Scientist: The target is a bacterial putative restriction endonuclease domain-containing protein.

Target sequence: MNLEALKLYEHLPNYTYDDYKKWEGDWELIAGVPYAMAPAPVKLHQKLVGMIFAQIESSLEKCSECEALIDSDWKIDSQTVLKPDVALVCGDENPDFISKTPELIFEVLSPSTAKRDEGLKFSIYEQEGVKYYVLVYPDALMARIYKNDNFRFVKMGECDTERFEFNDLRCPLSFDFDFLFKKFRR

Starting minibinder: RPEGKTAEQLAQAIELEGDEFPPFVLPVLQAAKKFAEEEGPEATRRAVIEVLAFFGEDNLDEIEEFLQ

Co-folded model of the target and the binder:
Amino acid sequence: MNLEALKLYEHLPNYTYDDYKKWEGDWELIAGVPYAMAPAPVKLHQKLVGMIFAQIESSLEKCSECEALIDSDWKIDSQTVLKPDVALVCGDENPDFISKTPELIFEVLSPSTAKRDEGLKFSIYEQEGVKYYVLVYPDALMARIYKNDNFRFVKMGECDTERFEFNDLRCPLSFDFDFLFKKFRR
Amino acid sequence: RPEGKTAEQLAQAIELEGDEFPPFVLPVLQAAKKFAEEEGPEATRRAVIEVLAFFGEDNLDEIEEFLQ
Repeated sequence: MNLEALKLYEHLPNYTYDDYKKWEGDWELIAGVPYAMAPAPVKLHQKLVGMIFAQIESSLEKCSECEALIDSDWKIDSQTVLKPDVALVCGDENPDFISKTPELIFEVLSPSTAKRDEGLKFSIYEQEGVKYYVLVYPDALMARIYKNDNFRFVKMGECDTERFEFNDLRCPLSFDFDFLFKKFRR
Repeated sequence: RPEGKTAEQLAQAIELEGDEFPPFVLPVLQAAKKFAEEEGPEATRRAVIEVLAFFGEDNLDEIEEFLQ
């Protein structure tokens, strides 16, 4: 940002959730700074998100206390609102937004969001105590899995044909990455 | 002659039509009214567009036309 823009920017208010909820389009708010999410995602992104959701949701058939959500606002505080692609949330009765830390988050990377998903959002999820964070790479058809260990994400591995056991969840689940990716392989 | 708005004309345009833009844009336009008085209309147009681009706004052409 050039000096003129920085000068104008310094006169702006910090945006809040009360501001955010009036906006049209898809946004995230981080420490009072708005970030536009990508224009309508391409088909591969949408298909991966849908398939991830479907697999998690079917695993919750015997779990009444947790739910999977697509593209839902997670209000961390009055100036930070994130919108994970798929989130697993337990014991959250708030009807308007995710108000409790998700236990499991999947982010399906796109060119416009990859830097945030691997950087600033990675750090926020880590500090908020998200138990598992999964970065899905559509171009490589593989996923990186991180597990939170005392507020530090530890890389558990990379999966493309494997099944992974998310055991440190209120409702443990097994996720089949081969099933997720196999229809998109050449 | 397409010279664009003076600082006063810009402030008036924002007052009359600024709230027709998306709600997140409006605070930037409101700050721009005072900014234009201090820094001039050309610096304001550049600053507003760069701030909104940083936020990821898609409608920069429409906003730039409005500020011209």

Colleague: Every structure and outcome here is predicted, with no binding measured.

Scientist: The first round makes binder substitutions E50Q, F54Y and F55L. Glu50 hydrogen-bonds to target Asn2, Phe54 touches target Met1, and Phe55 rests against target Tyr9, Leu12, Val33 and Pro34. Do they strengthen predicted binding?

Colleague: No, it weakens, and no reliable pose emerges. Leucine may fill that hydrophobic patch less well here, but three changes blur the cause.

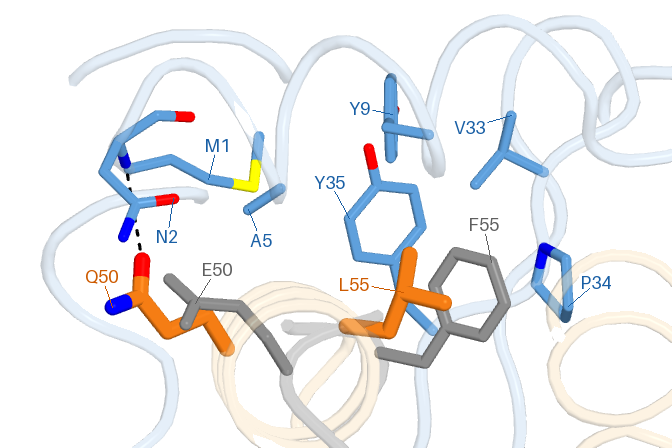
F55L and E50Q near target Asn2, Tyr9 and Val33, with old side chains gray, new ones orange and target residues blue. In every panel, a dashed line is a polar contact in that particular model; the description keeps to bonds found in a majority of the models.

Scientist: Take E50Q and F54Y with F24H, where Phe24 lies against target Trp23 and Trp27. Is this variant predicted to bind worse than the start?

Colleague: No, it is about equivalent, though the pose shifts. His24 keeps both tryptophans, Gln50 still bonds to target Asn2, and Tyr54 adds target Val33. Binder Pro27 loses target Pro13 and binder Phe55 loses target Leu12, perhaps offsetting that gain.

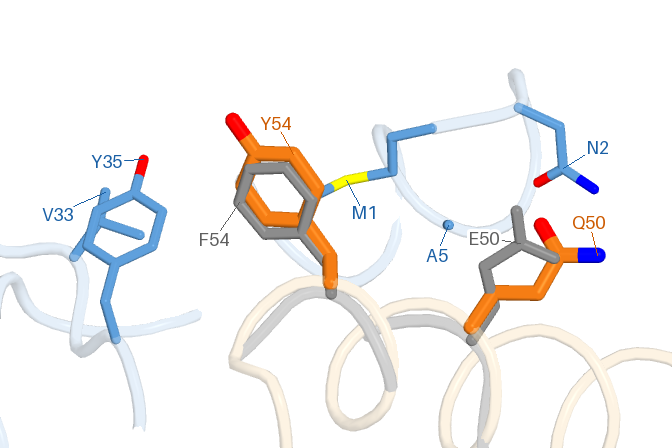
E50Q and F54Y near target Met1, Asn2 and Val33.

Scientist: V28R and V51I replace valines touching target Leu12, and Ala5 and Leu8, respectively. Would predicted binding be weaker or stronger?

Colleague: Much weaker, most likely, with no dependable placement. Arginine brings charge against a leucine, and isoleucine may crowd the target helix.

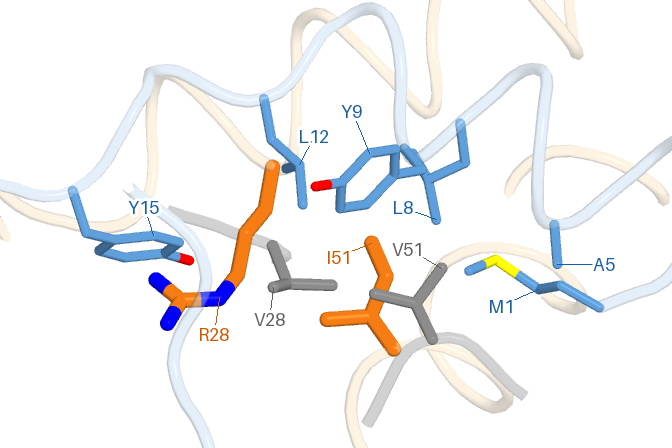
V51I and V28R overlaid on the earlier pose, near target Ala5, Leu8 and Leu12.

Scientist: V28E also changes the target Leu12 contact, while A47Y replaces an alanine against target Glu4 and Leu8. Is it fair to say this outperforms the start?

Colleague: No, it is predicted to underperform badly, and its position is uncertain. Either charge may be unwelcome at 28, and tyrosine may not fit alanine's space.

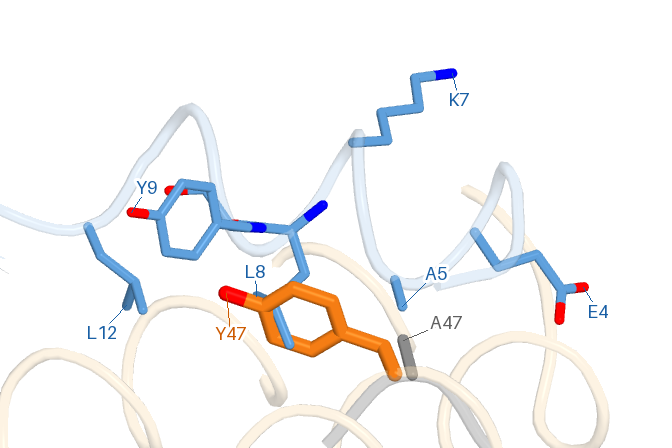
A47Y overlaid on the earlier pose, near target Glu4 and Leu8.

Scientist: Consider F24H, P27V and F55L. Phe24 meets the target tryptophans, Pro27 touches target Pro13 and Tyr15, and Phe55 covers the patch around target Val33. Do these undermine what the start does well?

Colleague: No, they build on it, with a large predicted gain, making this the best design so far. His24 forms a backbone hydrogen bond with target Pro34 and touches Tyr35. Val27 meets target Pro13 and Pro34, while Leu55 touches target Val33 and hydrogen-bonds to Tyr35 through backbone. Binder Pro23 gains target Trp27 and Ala36, and binder Ala31 gains target His11.

The binder seems to reseat along the target strand. F24H and F55L appeared earlier without gains, so P27V or the combination may be responsible.

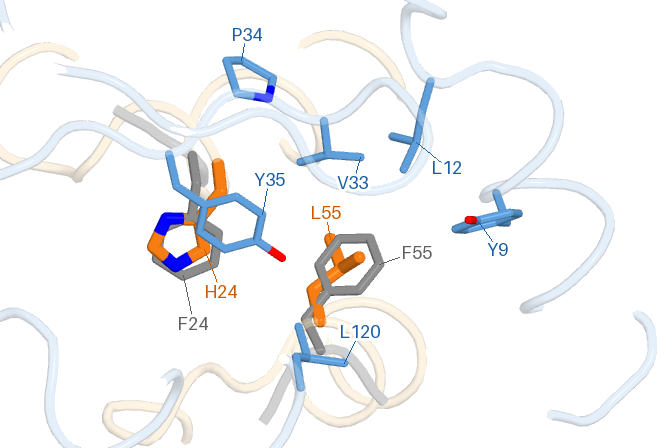
F55L and F24H near target Val33, Pro34 and Tyr35, with the old binder overlaid on the new pose.

Scientist: From that design, V28M and V48Y replace valines touching target Leu12 and Leu8, respectively. Do they tighten the predicted hold?

Colleague: No, it loosens greatly, leaving no credible pose. Both replacements are largely hydrophobic, so bulk is the likelier problem.

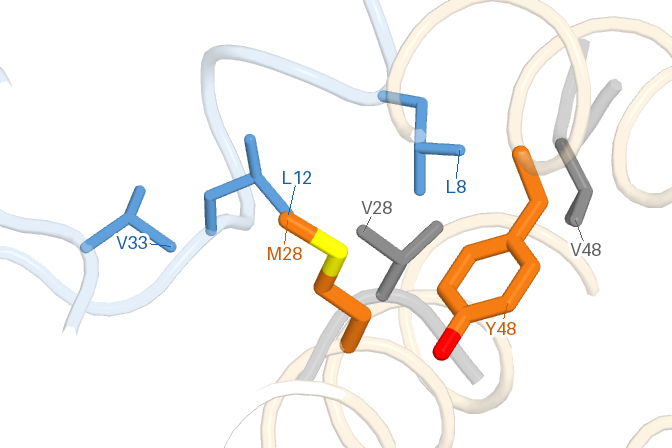
V28M and V48Y near target Leu8 and Leu12.

Scientist: Next come V27A, F35W and V48A. Val27 touches the two target prolines, Phe35 lies across target Glu4, Lys7 and Leu8, and Val48 meets that same leucine. Is predicted binding worse than for the best design so far?

Colleague: Yes, far worse. Ala27 keeps the prolines and adds target Tyr15, Trp35 trades target Glu4 for His11, and Ala48 hardly reaches target Leu8. Binder His24 loses target Pro34 and Tyr35. Looser packing and that lost backbone bond may outweigh the new contacts.

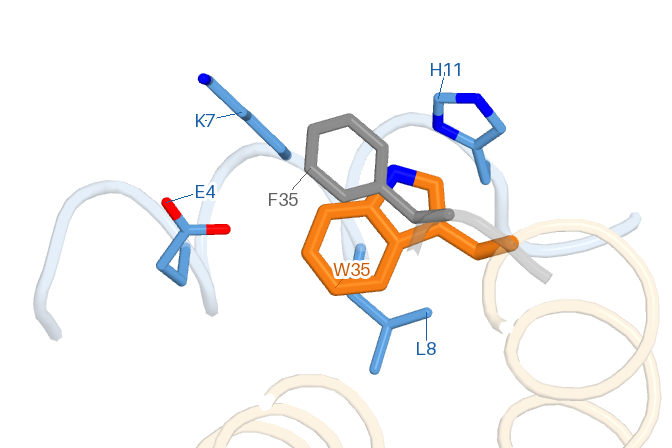
F35W near target Lys7, Leu8 and His11.

Scientist: What about A32K, F35L and E38D? Ala32 grazes target Leu8, Phe35 covers it, and Glu38 has no lasting contact. Is the expected hold weaker or stronger?

Colleague: Much weaker, most likely, without a trustworthy pose. Leucine offers less surface than phenylalanine, and lysine may bring charge too near the hydrophobic contact.

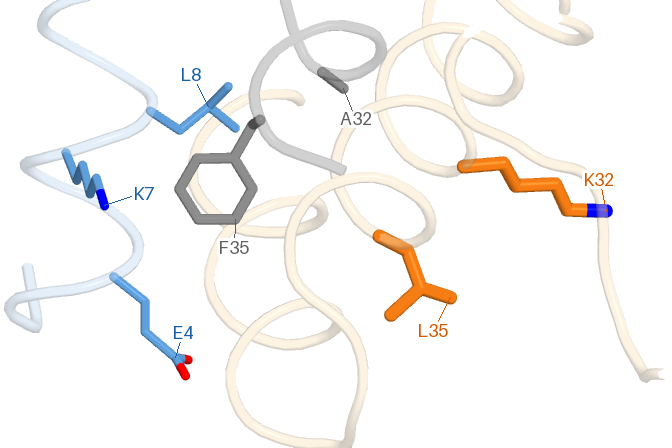
F35L and A32K overlaid on the earlier pose, near target Lys7 and Leu8.

Scientist: H24F, V27M and A31V alter the contacts with target Tyr35, the prolines and His11, respectively. Does this outperform the best design so far?

Colleague: No, it is predicted to fall far short, with no clear placement. Phenylalanine suited 24 in the starting pose, but all three larger side chains may crowd this one.

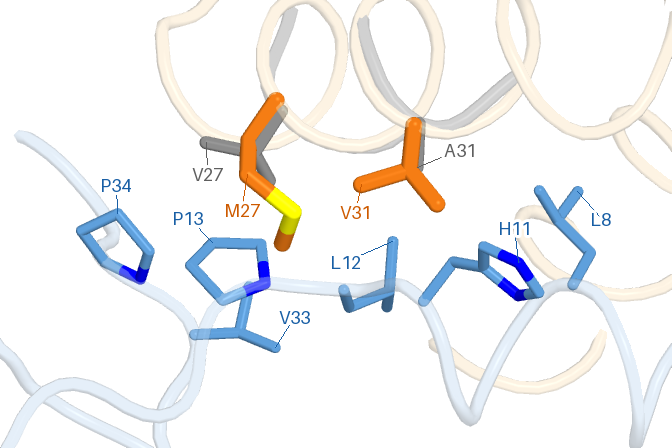
V27M and A31V overlaid on the earlier pose, near target His11, Pro13 and Pro34.

Scientist: A47Y returns, at the alanine facing target Glu4 and Leu8, with L55K at the leucine touching target Val33. Do they undermine the predicted interface?

Colleague: Yes, severely, and the pose becomes unreliable. Tyrosine again may be too large, while lysine puts charge on a nonpolar patch.

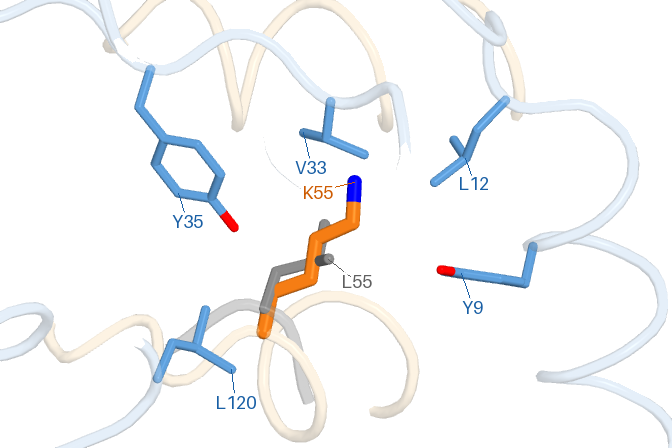
L55K overlaid on the earlier pose, near target Val33 and Tyr35.

Scientist: Take V28R, F35M and F54M. Val28 touches target Leu12, Phe35 covers target Leu8, and Phe54 meets target Met1 and Tyr9. Does predicted binding strengthen?

Colleague: No, it weakens sharply, with no settled pose. Besides arginine's charge and size, flexible methionines may replace flat rings poorly.

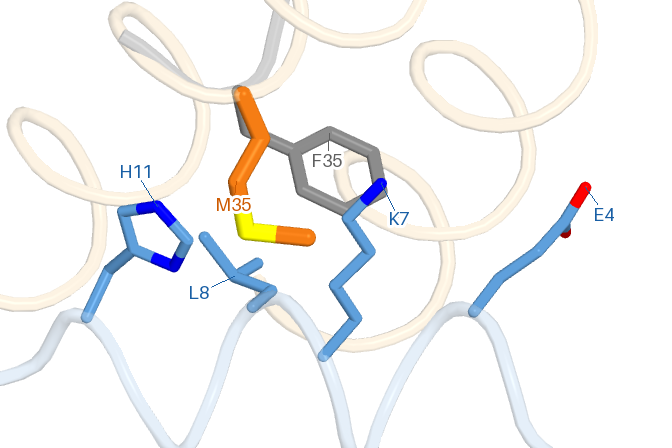
F35M overlaid on the earlier pose, near target Glu4, Lys7 and Leu8.

Scientist: Now A31V, A43S and V51A. Ala31 touches target His11, Ala43 brushes target Glu4, and Val51 sits against target Ala5, Leu8 and Tyr9. Is this variant worse?

Colleague: Yes, much worse in the prediction, which cannot place it firmly. Valine may crowd 31, while alanine at 51 probably leaves a gap.

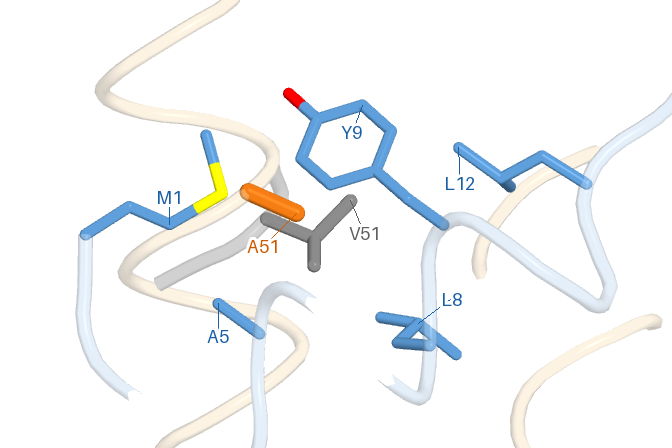
V51A near target Ala5, Leu8 and Tyr9.

Scientist: E38W replaces a glutamate with no regular contact, and A47I the alanine against target Glu4 and Leu8. Would predicted binding be weaker or stronger?

Colleague: It is predicted to be far weaker, and the pose is doubtful. Like tyrosine, isoleucine may overfill 47, though tryptophan could contribute.

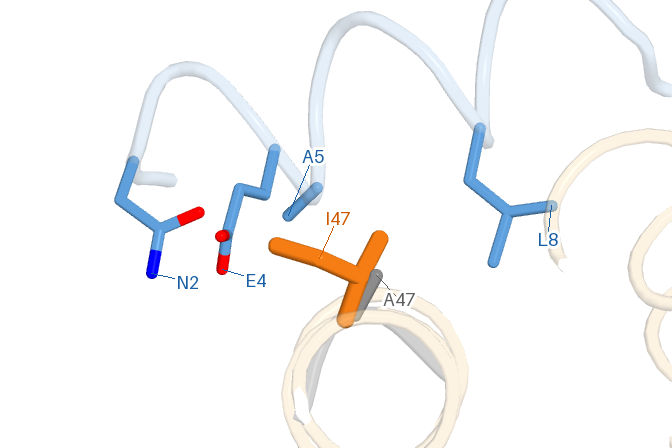
A47I overlaid on the earlier pose, near target Glu4 and Leu8.

Scientist: Consider R1P and E50Q. Arg1 has no stable contact, while Glu50 touches target Met1 and Ala5 and bonds to Asn2. Does this beat the best design so far?

Colleague: Yes, it is predicted to bind better and is carried forward. Gln50 keeps target Ala5 and the bond to Asn2's backbone, and binder Arg46 now also packs against target Glu4. Removing negative charge near that glutamate may help. Pro1 makes no steady contact, but its effect isn't separated, and E50Q brought no gain in earlier combinations.

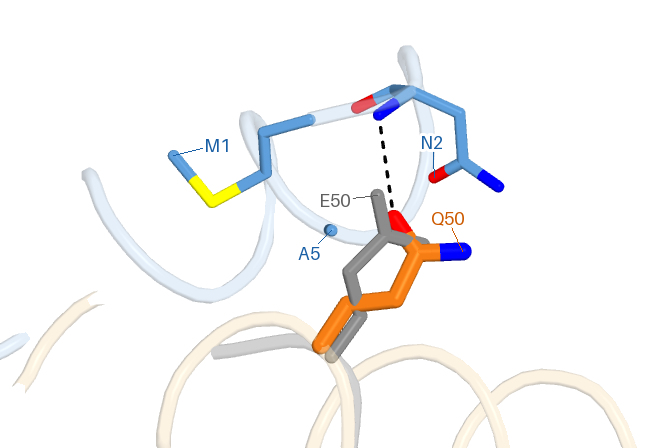
E50Q near target Met1, Asn2 and Ala5.

Scientist: V27I, A31T and Q50F change the residues meeting the target's prolines, His11 and Asn2, respectively. Do they undermine predicted binding?

Colleague: Yes, heavily, and no convincing pose remains. Phenylalanine cannot make glutamine's hydrogen bond, and threonine, like valine, may crowd 31.

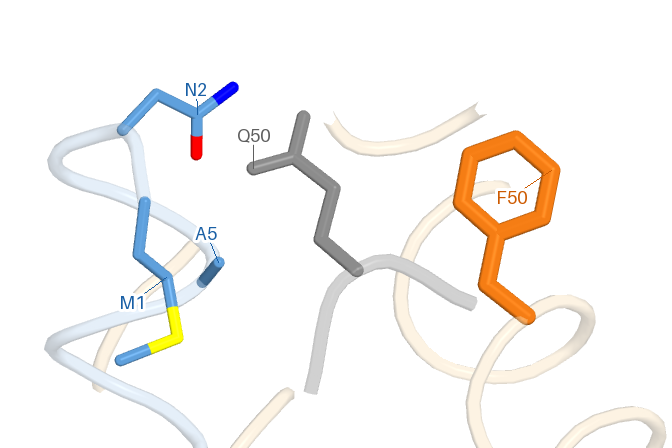
Q50F overlaid on the earlier pose, near target Asn2 and Ala5.

Scientist: Take E17D, V27I and Q50E. Glu17 has no persistent contact, Val27 touches the target prolines, and Gln50 bonds to target Asn2. Is predicted binding strengthened?

Colleague: No, it weakens. Asp17 stays unengaged, Ile27 adds target Leu12, and Glu50 regains its earlier contacts. However, binder His24 loses its backbone bond, Arg46 loses its packing against target Glu4, and binder Glu39 approaches that like charge. Extra bulk and repulsion may both count.

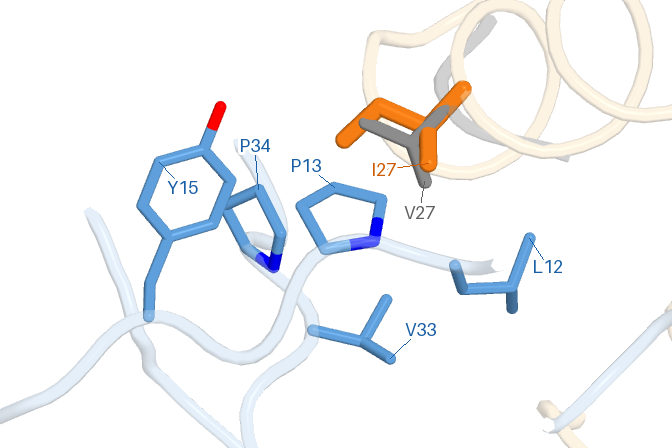
V27I near target Leu12, Pro13 and Pro34.

Scientist: Which design is best overall?

Colleague: The one carrying R1P, F24H, P27V, E50Q and F55L, confidently posed and predicted to bind far better than the start.

Final sequence: PPEGKTAEQLAQAIELEGDEFPPHVLVVLQAAKKFAEEEGPEATRRAVIQVLAFLGEDNLDEIEEFLQ

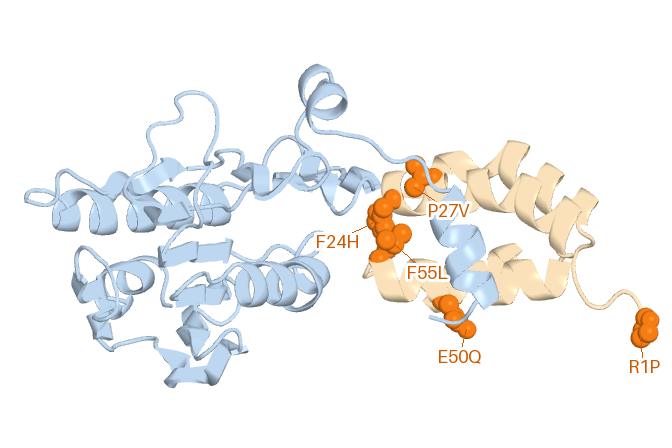
The final complex, with the target pale blue, the binder pale orange and changed side chains as orange spheres.

Scientist: What does this target want from a binder?

Colleague: The predictions favor a snug hydrophobic face against the target helix bearing Ala5, Leu8, Tyr9 and Leu12. On the binder, that means valines at 28, 48 and 51, small alanines at 31 and 47, and phenylalanines at 35 and 54. Binder His24, Val27 and Leu55 together suit the target's Val33 to Tyr35 stretch, with Pro23 against target Trp27.

At the edge, they favor neutral, polar Gln50 by target Asn2, and salt bridges from binder Arg46 to target Glu4 and binder Glu39 to target Lys7. They disfavor charge at 28 or 55, added bulk at 27, 28, 31 or 47, resizing 35, 48 or 51, and acidic side chains close to target Glu4. Since substitutions always came in groups, each preference is an inference.